Interviewer: The target is ADP-ribosylation factor-like protein 6. Its sequence: MGLLDKLQGWLGMKKKEVSIVCVGLDNSGKSTIINHLKPAKSQATEIAPTIGFTCEKFTSQRLNFAVFDMSGQGKYRNLWEPYYKDAQAIIFVIDSSDKLRMCVAKDELDALLSHPDIKSKRIPVLFFANKMDLRDALSSIKCTNLLGLEAIKDKPWHICASNALTREGLDEGVEWLTEQLSNS
The binder is a 70-residue minibinder, and this is the starting design: GARRERYRRKAQLYQIALAVIIRRFFTQMREELASPSPSLEGIREIFREFRENMELFFRSFREFLREVAQ

The two are predicted to dock like this:
């Protein structure tokens, strides 16, 4: 059972489709989280392979995922731009146990939110402060402060502490995201 | 092996993190000084963020070098 089953049901009933952009640094747990969100036992109907990101389309479930590998160098950002125009939600995955990676993540977040095709939209932004099980993991409150999330006024946002391996925290984030997408 | 690949990726992270910290400092300073009303408080905050991030970088990097030397 995929974590987004309720959203899929709502999308089918309303005959709508949602495109989700998911971003995170390498080893943030991004891929593991996305694997939990994908439709269970379903194969993507379209896969757009490219260097630095993956796009998977699940036409019968009305879900599209564009998963971007952030490098901190901005090397592939131009390839992501077409997917920003269609984005209806953003999932941003951070490693809460590594403050140095948070510096890089903040820079990538600032660049993402300032992009014209994202800045112009009022779409939900869900943050997973992943690796909550590690000794050095920062609280979601501390991550909020370090990333400057309270400055985000033009978009609804929510942050969850998560453990992608155990799925802890994922239900909270998915419930919030489903509510945001269902009410818009 | 796996140990060597982990060290290589971590070294790349340090290179990237340092470049990000330095670029953000100069970008923020350029924007503050180009502002119609630059503020001493704004400049102090930019230096505070830079100092804190550089301290974090060097503490983490020193620990990494000790690990590699073993």
């Amino acid at each position: 059972m995929g974590l987004l089953d309720k959203l899929q049901g709502w999308l089918g009933m309303k005959k709508k489709e949602v495109s989700i952009v998911c971003v995170g640094l390498d080893n943030s747990g991004k891929s593991t989280i996305i694997n939990h969100l994908k439709p269970a036992k379903s194969q993507a109907t379209e896969i757009a392979p490219t260097i630095g990101f993956t796009c998977e389309k699940f036409t019968s479930q009305r879900l599209n995922f564009a998963v971007f590998d952030m490098s901190g160098q901005g090397k592939y950002r131009n390839l992501w731009e077409p997917y920003y125009k269609d984005a209806q939600a953003i999932i941003f995955v951070i490693d809460s146990s590594d403050k140095l990676r948070m510096c890089v993540a903040k820079d990538e977040l600032d660049a993402l939110l300032s992009h014209p095709d994202i800045k112009s939209k009022r779409i939900p932004v869900l943050f997973f402060a992943n690796k909550m099980d590690l000794r050095d993991a920062l609280s979601s409150i501390k991550c909020t402060n370090l990333l400057g999330l309270e400055a985000i006024k033009d978009k609804p946002w929510h942050i969850c502490a998560s453990n992608a391996l155990t799925r802890e925290g994922l239900d909270e984030g998915v419930e919030w995201l489903t509510e945001q997408l269902s009410n818009s | 092996g796996a140990r060597r690949e982990r060290y290589r990726r971590k070294a790349q992270l340090y290179q990237i993190a340092l470049a990000v910290i330095i670029r953000r400092f100069f970008t923020q300073m350029r924007e503050e000084l180009a502002s119609p009303s630059p503020s001493l408080e704004g400049i102090r905050e930019i230096f505070r963020e830079f100092r804190e991030n550089m301290e974090l970088f060097f503490r983490s990097f020193r620990e990494f070098l000790r690990e590699v030397a073993q």
Every structure and every effect on binding discussed here is computed by a structure prediction model; none has been measured in a laboratory.
The first round is S60A, in the binder's helix 2, which trims a small polar serine to a smaller, nonpolar alanine. Is the S60A variant going to bind the target worse?

Designer: Yes, worse, by the prediction, so the starting design stays the template. The contacts can't tell us why. The model doesn't settle on a way of docking the starting design or the variant, so neither S60 nor A60 has a contact we can trust.

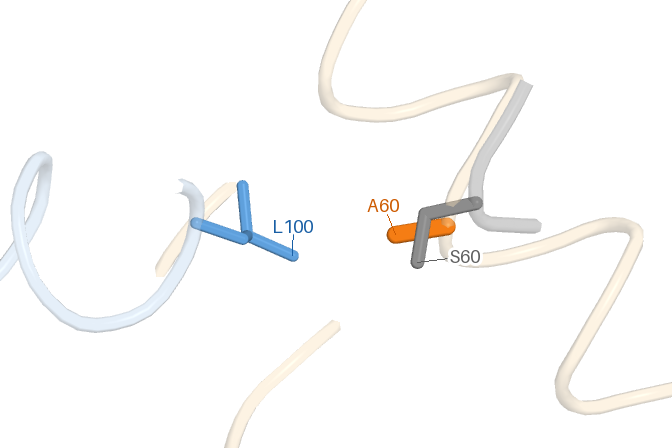
Close-up of S60A, with the old side chain in gray, the new one in orange and the target's L100 in blue. Dashes in these pictures mark polar contacts in a single prediction; the description keeps to bonds found in a majority of the models.

Interviewer: The next round moves to helix 1 of the same starting design. R23A swaps a long, positively charged arginine for a short, neutral alanine. Is the interaction with the target likely to be reinforced by R23A?

Designer: No, it is likely undermined, according to the model. The template is unchanged. Again there is no reliable docked arrangement before or after the edit, so I can't say what R23 does at the interface or what A23 fails to do. The loss is predicted, but unexplained.

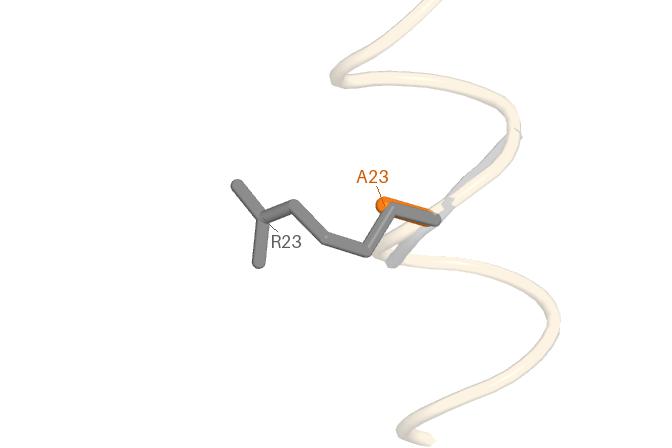
Close-up of R23A, with the old binder laid onto the new pose and no target residue near enough to be drawn.

Interviewer: Still on the starting design, L13E replaces a greasy leucine in helix 1 with a negatively charged glutamate. What's the likely effect of L13E?

Designer: Likely a gain in binding, and the predicted gain is large. L13 has no dependable contact, because the starting design has no dependable pose. With E13 the model does commit to one. The glutamate lies against the target's R101 and forms a salt bridge with it, although the target's D98, also negative, is close by. My inference is that attraction to R101 outweighs repulsion from D98. L13E goes into the template.

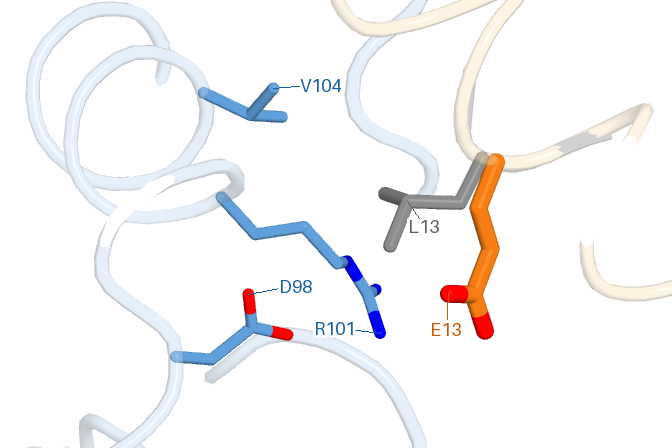
Close-up of L13E, with the target's D98, R101 and V104.

Interviewer: Now that the template carries L13E, R23A comes round again. Classify the effect of R23A on interface affinity: enhancing, neutral, or detrimental?

Designer: Detrimental, and strongly so in the prediction. This time there is a contact to read: in the template, the binder's R23 makes a salt bridge with the target's D107. Alanine has no charge to offer that aspartate, which probably accounts for at least part of the loss. The model no longer finds a docking it trusts, and R23 stays.

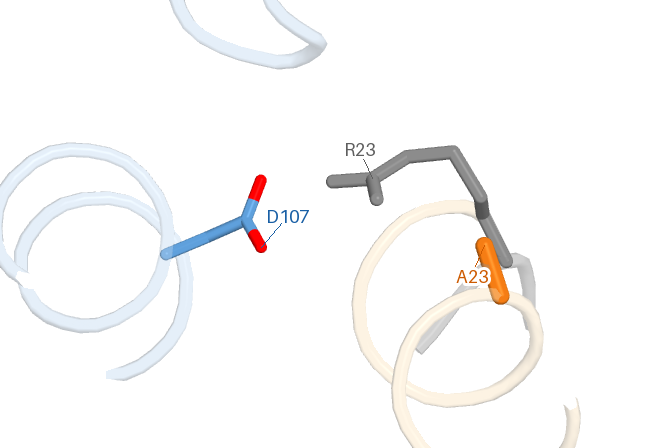
Close-up of R23A on the template with L13E, with the target's D107.

Interviewer: Three residues earlier in helix 1 is V20. The edit is V20Q, which puts a longer, polar side chain where a compact, greasy one was. Tell me whether the V20Q variant gains or loses affinity for the target.

Designer: It loses affinity, by a large predicted margin, so the template keeps V20. That valine rests against the target's V104 and D107. With Q20 the reliable pose disappears, and those contacts go with it. A likely reason is polarity: glutamine is a poorer partner than valine for a greasy residue such as V104.

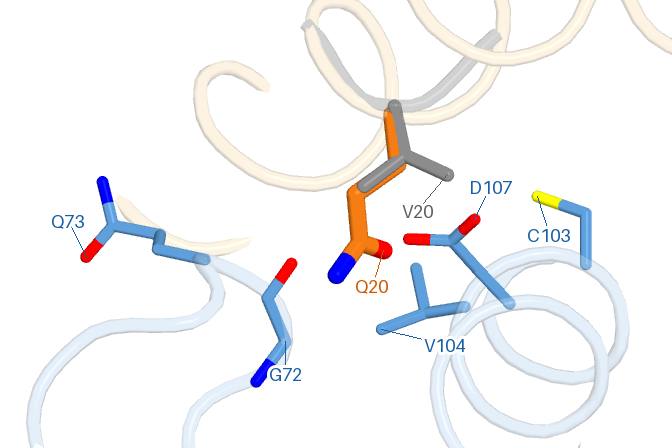
Close-up of V20Q, with the variant laid onto the earlier design's pose and the target's G72, Q73, C103, V104 and D107.

Interviewer: Back to position 23 with R23E, which turns the positive charge into a negative one. Is the R23E variant going to bind the target worse?

Designer: Yes, far worse, in the model's estimate. The template's R23 pairs with the target's D107, and E23 would bring a negative charge towards a negative residue. Repulsion is the natural inference. But R23A fails heavily too, so losing the arginine's positive charge may already be enough. No trustworthy docking remains, and R23 is kept.

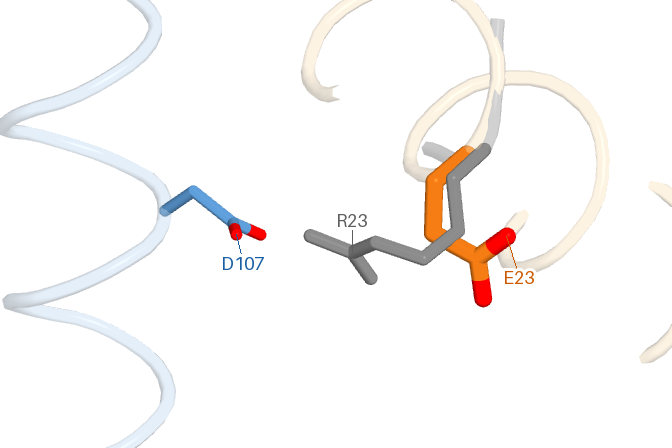
Close-up of R23E, with the variant laid onto the earlier design's pose and the target's D107.

Interviewer: I21 is next, also in helix 1. I21V shortens the side chain by one carbon and keeps it greasy. Is the interaction with the target likely to be reinforced by I21V?

Designer: No, it is likely undermined, and the predicted drop is large for such a small edit. In the template, I21 sits against the target's C103. With V21 the model loses its grip on the pose. The slightly smaller side chain may fill the space by C103 less well, though that one contact hardly explains so big a fall. I21 remains.

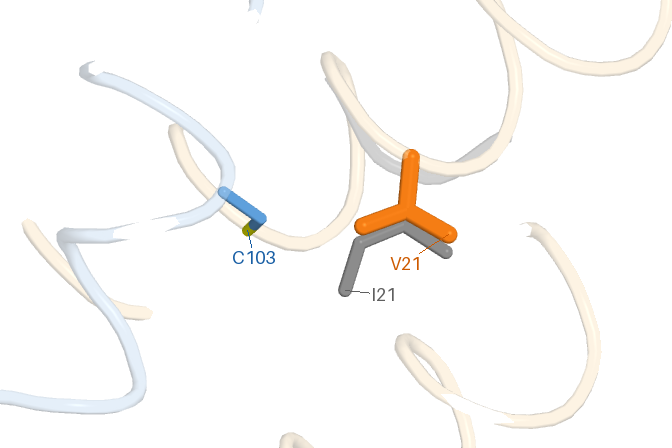
Close-up of I21V, with the target's C103.

Interviewer: Over to helix 2. N53L exchanges a polar asparagine for a greasy leucine. What's the likely effect of N53L?

Designer: Likely a loss in binding, and a large one as computed. The template's N53 only just reaches the target's C103, so there is little contact to lose, yet L53 leaves the model without a dependable pose. The contacts don't explain this one. The template still has N53.

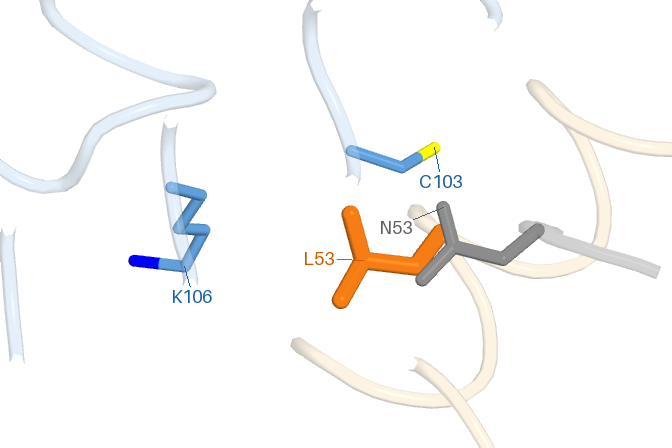
Close-up of N53L, with the target's C103 and K106.

Interviewer: A little further along helix 2 is L56. L56I keeps the size and the greasiness, and changes only the branching of the side chain. Classify the effect of L56I on interface affinity: enhancing, neutral, or detrimental?

Designer: Enhancing, by the prediction, so L56I joins L13E in the template. The contacts don't show why. L56 lies against the target's K99, and I56 does the same. Elsewhere something is even lost: the salt bridge between the binder's E13 and the target's R101 is no longer seen. The variant is still predicted to bind better, so that bridge doesn't seem essential once this pose is in place.

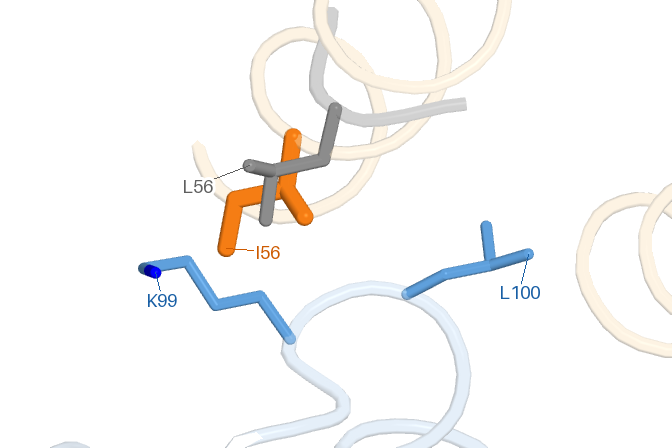
Close-up of L56I, with the target's K99 and L100.

Interviewer: Next is R24, the neighbor of R23 in helix 1. R24N replaces the long, charged arginine with a shorter, neutral asparagine. Tell me whether the R24N variant gains or loses affinity for the target.

Designer: It loses affinity, and heavily, in the prediction. The template's R24 is busy: it forms salt bridges with the target's D107 and D110 and lies against D107 and K106, even though K106 is positive too. Asparagine has no charge to pair with those two aspartates, which is a likely reason the reliable pose vanishes. R24 stays.

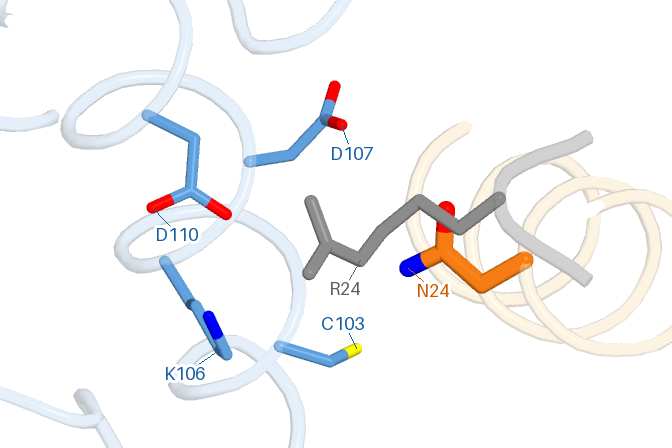
Close-up of R24N, with the target's C103, K106, D107 and D110.

Interviewer: A17 is one of the smallest side chains in helix 1. A17F puts a large aromatic ring there. Is the A17F variant going to bind the target worse?

Designer: Yes, far worse, as modelled. In the template, A17 nestles against the target's L100. Phenylalanine is greasy as well, so greasiness is unlikely to be the trouble. Size is the better guess: the ring probably needs more room than the helices leave at that point. The model finds no docking it trusts, and A17 is kept.

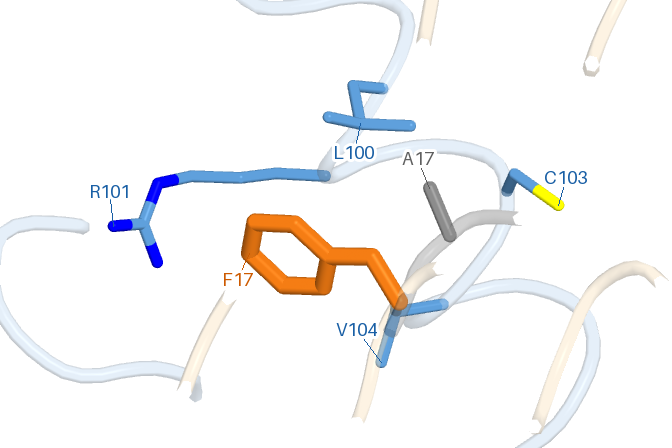
Close-up of A17F, with the target's L100, R101, C103 and V104.

Interviewer: One position back is I16, and the edit is I16V, another loss of a single carbon. Is the interaction with the target likely to be reinforced by I16V?

Designer: No, it is likely left as is. I16 touches the target's Q73 and V104. V16 keeps Q73, gives up V104 and picks up G72 instead. One contact is traded for another, which fits a predicted affinity that hardly moves. With no clear gain, the template keeps I16.

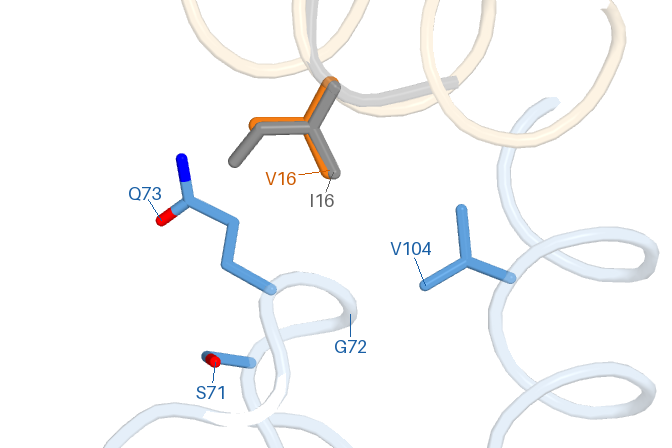
Close-up of I16V, with the target's S71, G72, Q73 and V104.

Interviewer: Position 21 returns with I21L, which has the same number of carbons but a different branching. What's the likely effect of I21L?

Designer: Likely a loss in binding, though a milder one than predicted for I21V. Both I21 and L21 lie against the target's C103, so the contact list shows no difference. Shape is a possible reason, since size and greasiness are matched, but that is only an inference. I21 stays in the template.

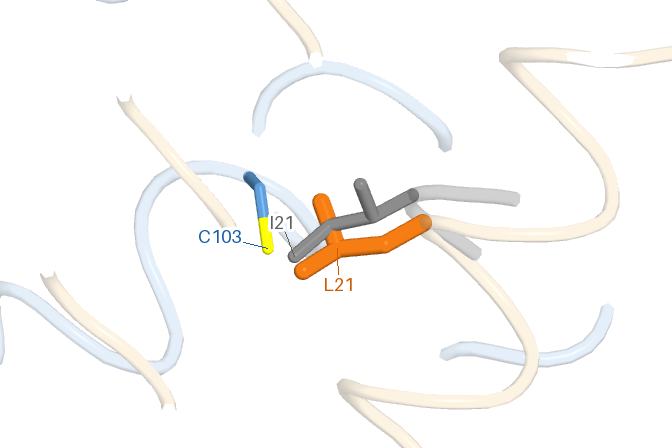
Close-up of I21L, with the target's C103.

Interviewer: Position 24 again, this time with R24K, which keeps the positive charge. Classify the effect of R24K on interface affinity: enhancing, neutral, or detrimental?

Designer: Detrimental, and by a wide predicted margin. The template's R24 bridges to the target's D107 and D110 and rests against K106. Lysine could in principle pair with an aspartate, yet the model finds no dependable pose with K24. So positive charge alone doesn't seem to be enough here. Arginine's larger, flat charged group may be better at serving two aspartates at once. The template doesn't change.

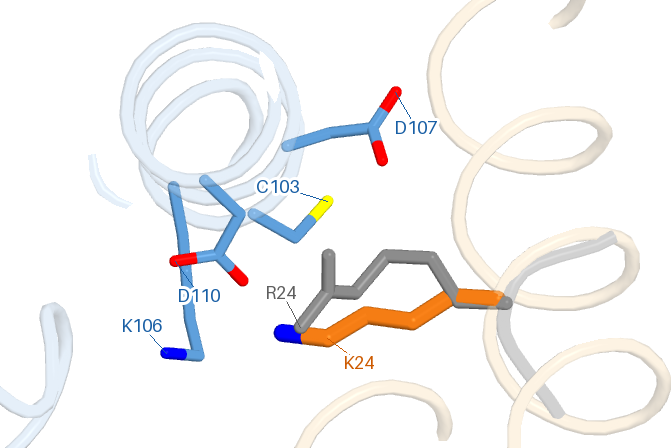
Close-up of R24K, with the variant laid onto the earlier design's pose and the target's C103, K106, D107 and D110.

Interviewer: And R24D, which reverses the charge and shortens the side chain? Tell me whether the R24D variant gains or loses affinity for the target.

Designer: It loses affinity, again by a large computed margin. Where R24 pairs with the target's D107 and D110, D24 would set a third negative charge near those two. Repulsion probably adds to the loss of the salt bridges, and no reliable docking survives. R24 holds its place.

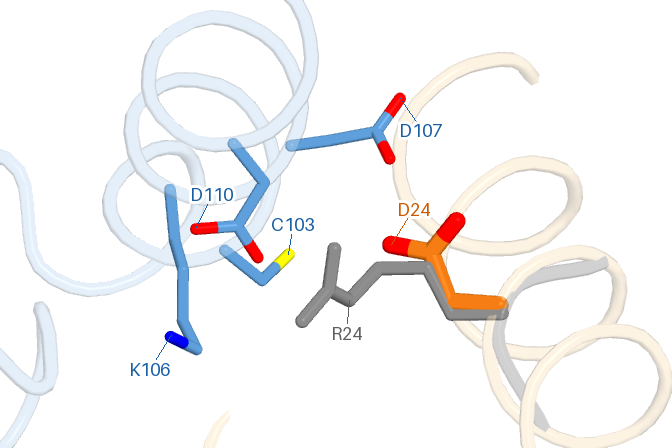
Close-up of R24D, with the variant laid onto the earlier design's pose and the target's C103, K106, D107 and D110.

Interviewer: Y14 is near the start of the contact stretch in helix 1. Y14H exchanges one aromatic ring for a smaller, more polar one. Is the Y14H variant going to bind the target worse?

Designer: No, better, by the model's reckoning, so Y14H enters the template beside L13E and L56I. Y14 lies against the target's L100, and H14 still does. What's new is in helix 2, where the binder's S60 now touches L100 as well. The smaller ring may leave room for that, though the contacts don't prove it.

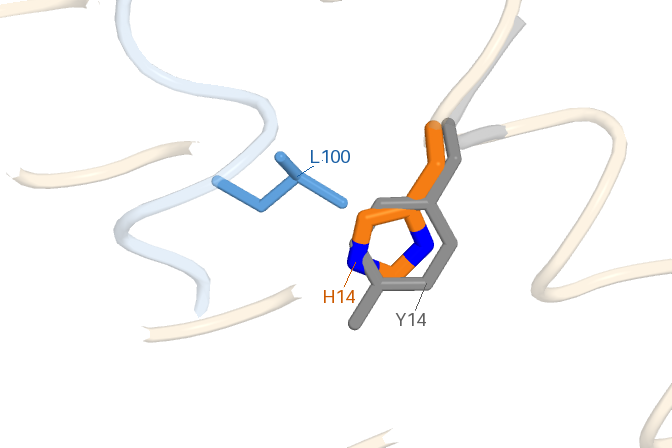
Close-up of Y14H, with the target's L100.

Interviewer: V20 comes up once more, with V20E, a negatively charged side chain in place of the valine. Is the interaction with the target likely to be reinforced by V20E?

Designer: No, it is likely undermined, and severely. V20 rests against the target's V104 and D107, and with E20 the model has no pose it trusts. A negative charge near D107 is unwelcome, but the uncharged V20Q fails heavily too, so polarity at this greasy spot is probably a problem in itself. V20 stays.

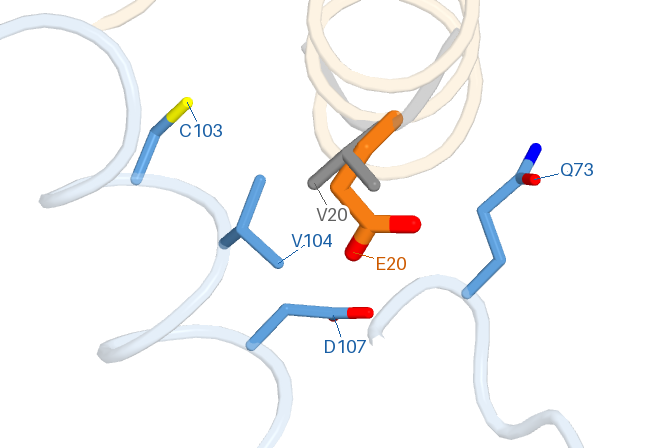
Close-up of V20E, with the variant laid onto the earlier design's pose and the target's Q73, C103, V104 and D107.

Interviewer: Which design comes out on top?

Designer: The starting design with three edits, L13E, L56I and Y14H. It is predicted to bind far better than the start, and the model is now confident of how it docks. The full sequence: GARRERYRRKAQEHQIALAVIIRRFFTQMREELASPSPSLEGIREIFREFRENMEIFFRSFREFLREVAQ

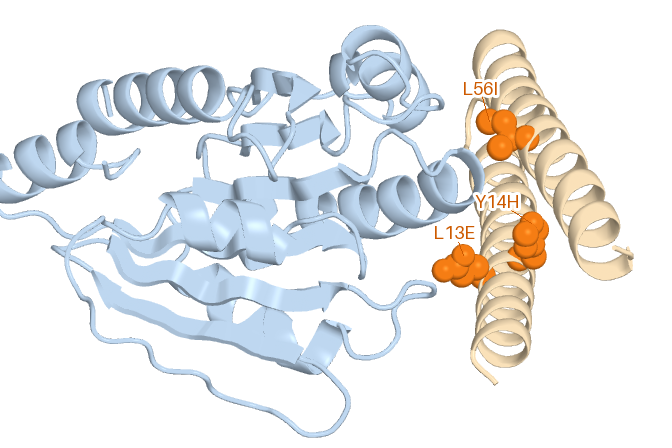
The whole final complex, with the target in pale blue, the binder in pale orange and the side chains that differ from the start as orange spheres.

Interviewer: So what does this target want from a binder?

Designer: The predictions favor a helix that lies along the target's stretch from K99 to D110 and offers it two kinds of side chain. One is arginine, for the acidic end. R23 pairs with D107, and neither alanine nor glutamate replaces it. R24 pairs with D107 and D110, and there even lysine fails, so the advice is to keep arginine itself and to avoid neutral or negative residues at both positions.

The other kind is greasy and closely fitted. Position 20 favors valine beside V104 and D107, and both polar replacements fail. Position 21 favors isoleucine against C103, since valine and leucine are each predicted to be worse. Position 16 is more forgiving: isoleucine and valine come out about equal near Q73. Position 17 favors a small residue by L100, and a bulky ring there is best avoided.

At the other end, glutamate at 13 is strongly favored over leucine. Its salt bridge with R101 is a plausible reason, but that bridge is absent from the final pose, where E13 only lies against R101. Histidine is favored over tyrosine at 14, by L100.

Helix 2 plays a supporting part. Isoleucine is favored over leucine at 56, against K99, for reasons the contacts don't show. Asparagine at 53 is better left alone than made greasy. S60 touches L100 in the final pose, but its only test comes before there is a reliable pose, so its role is less certain. E52 forms a salt bridge with the target's K142, and no edit tests it.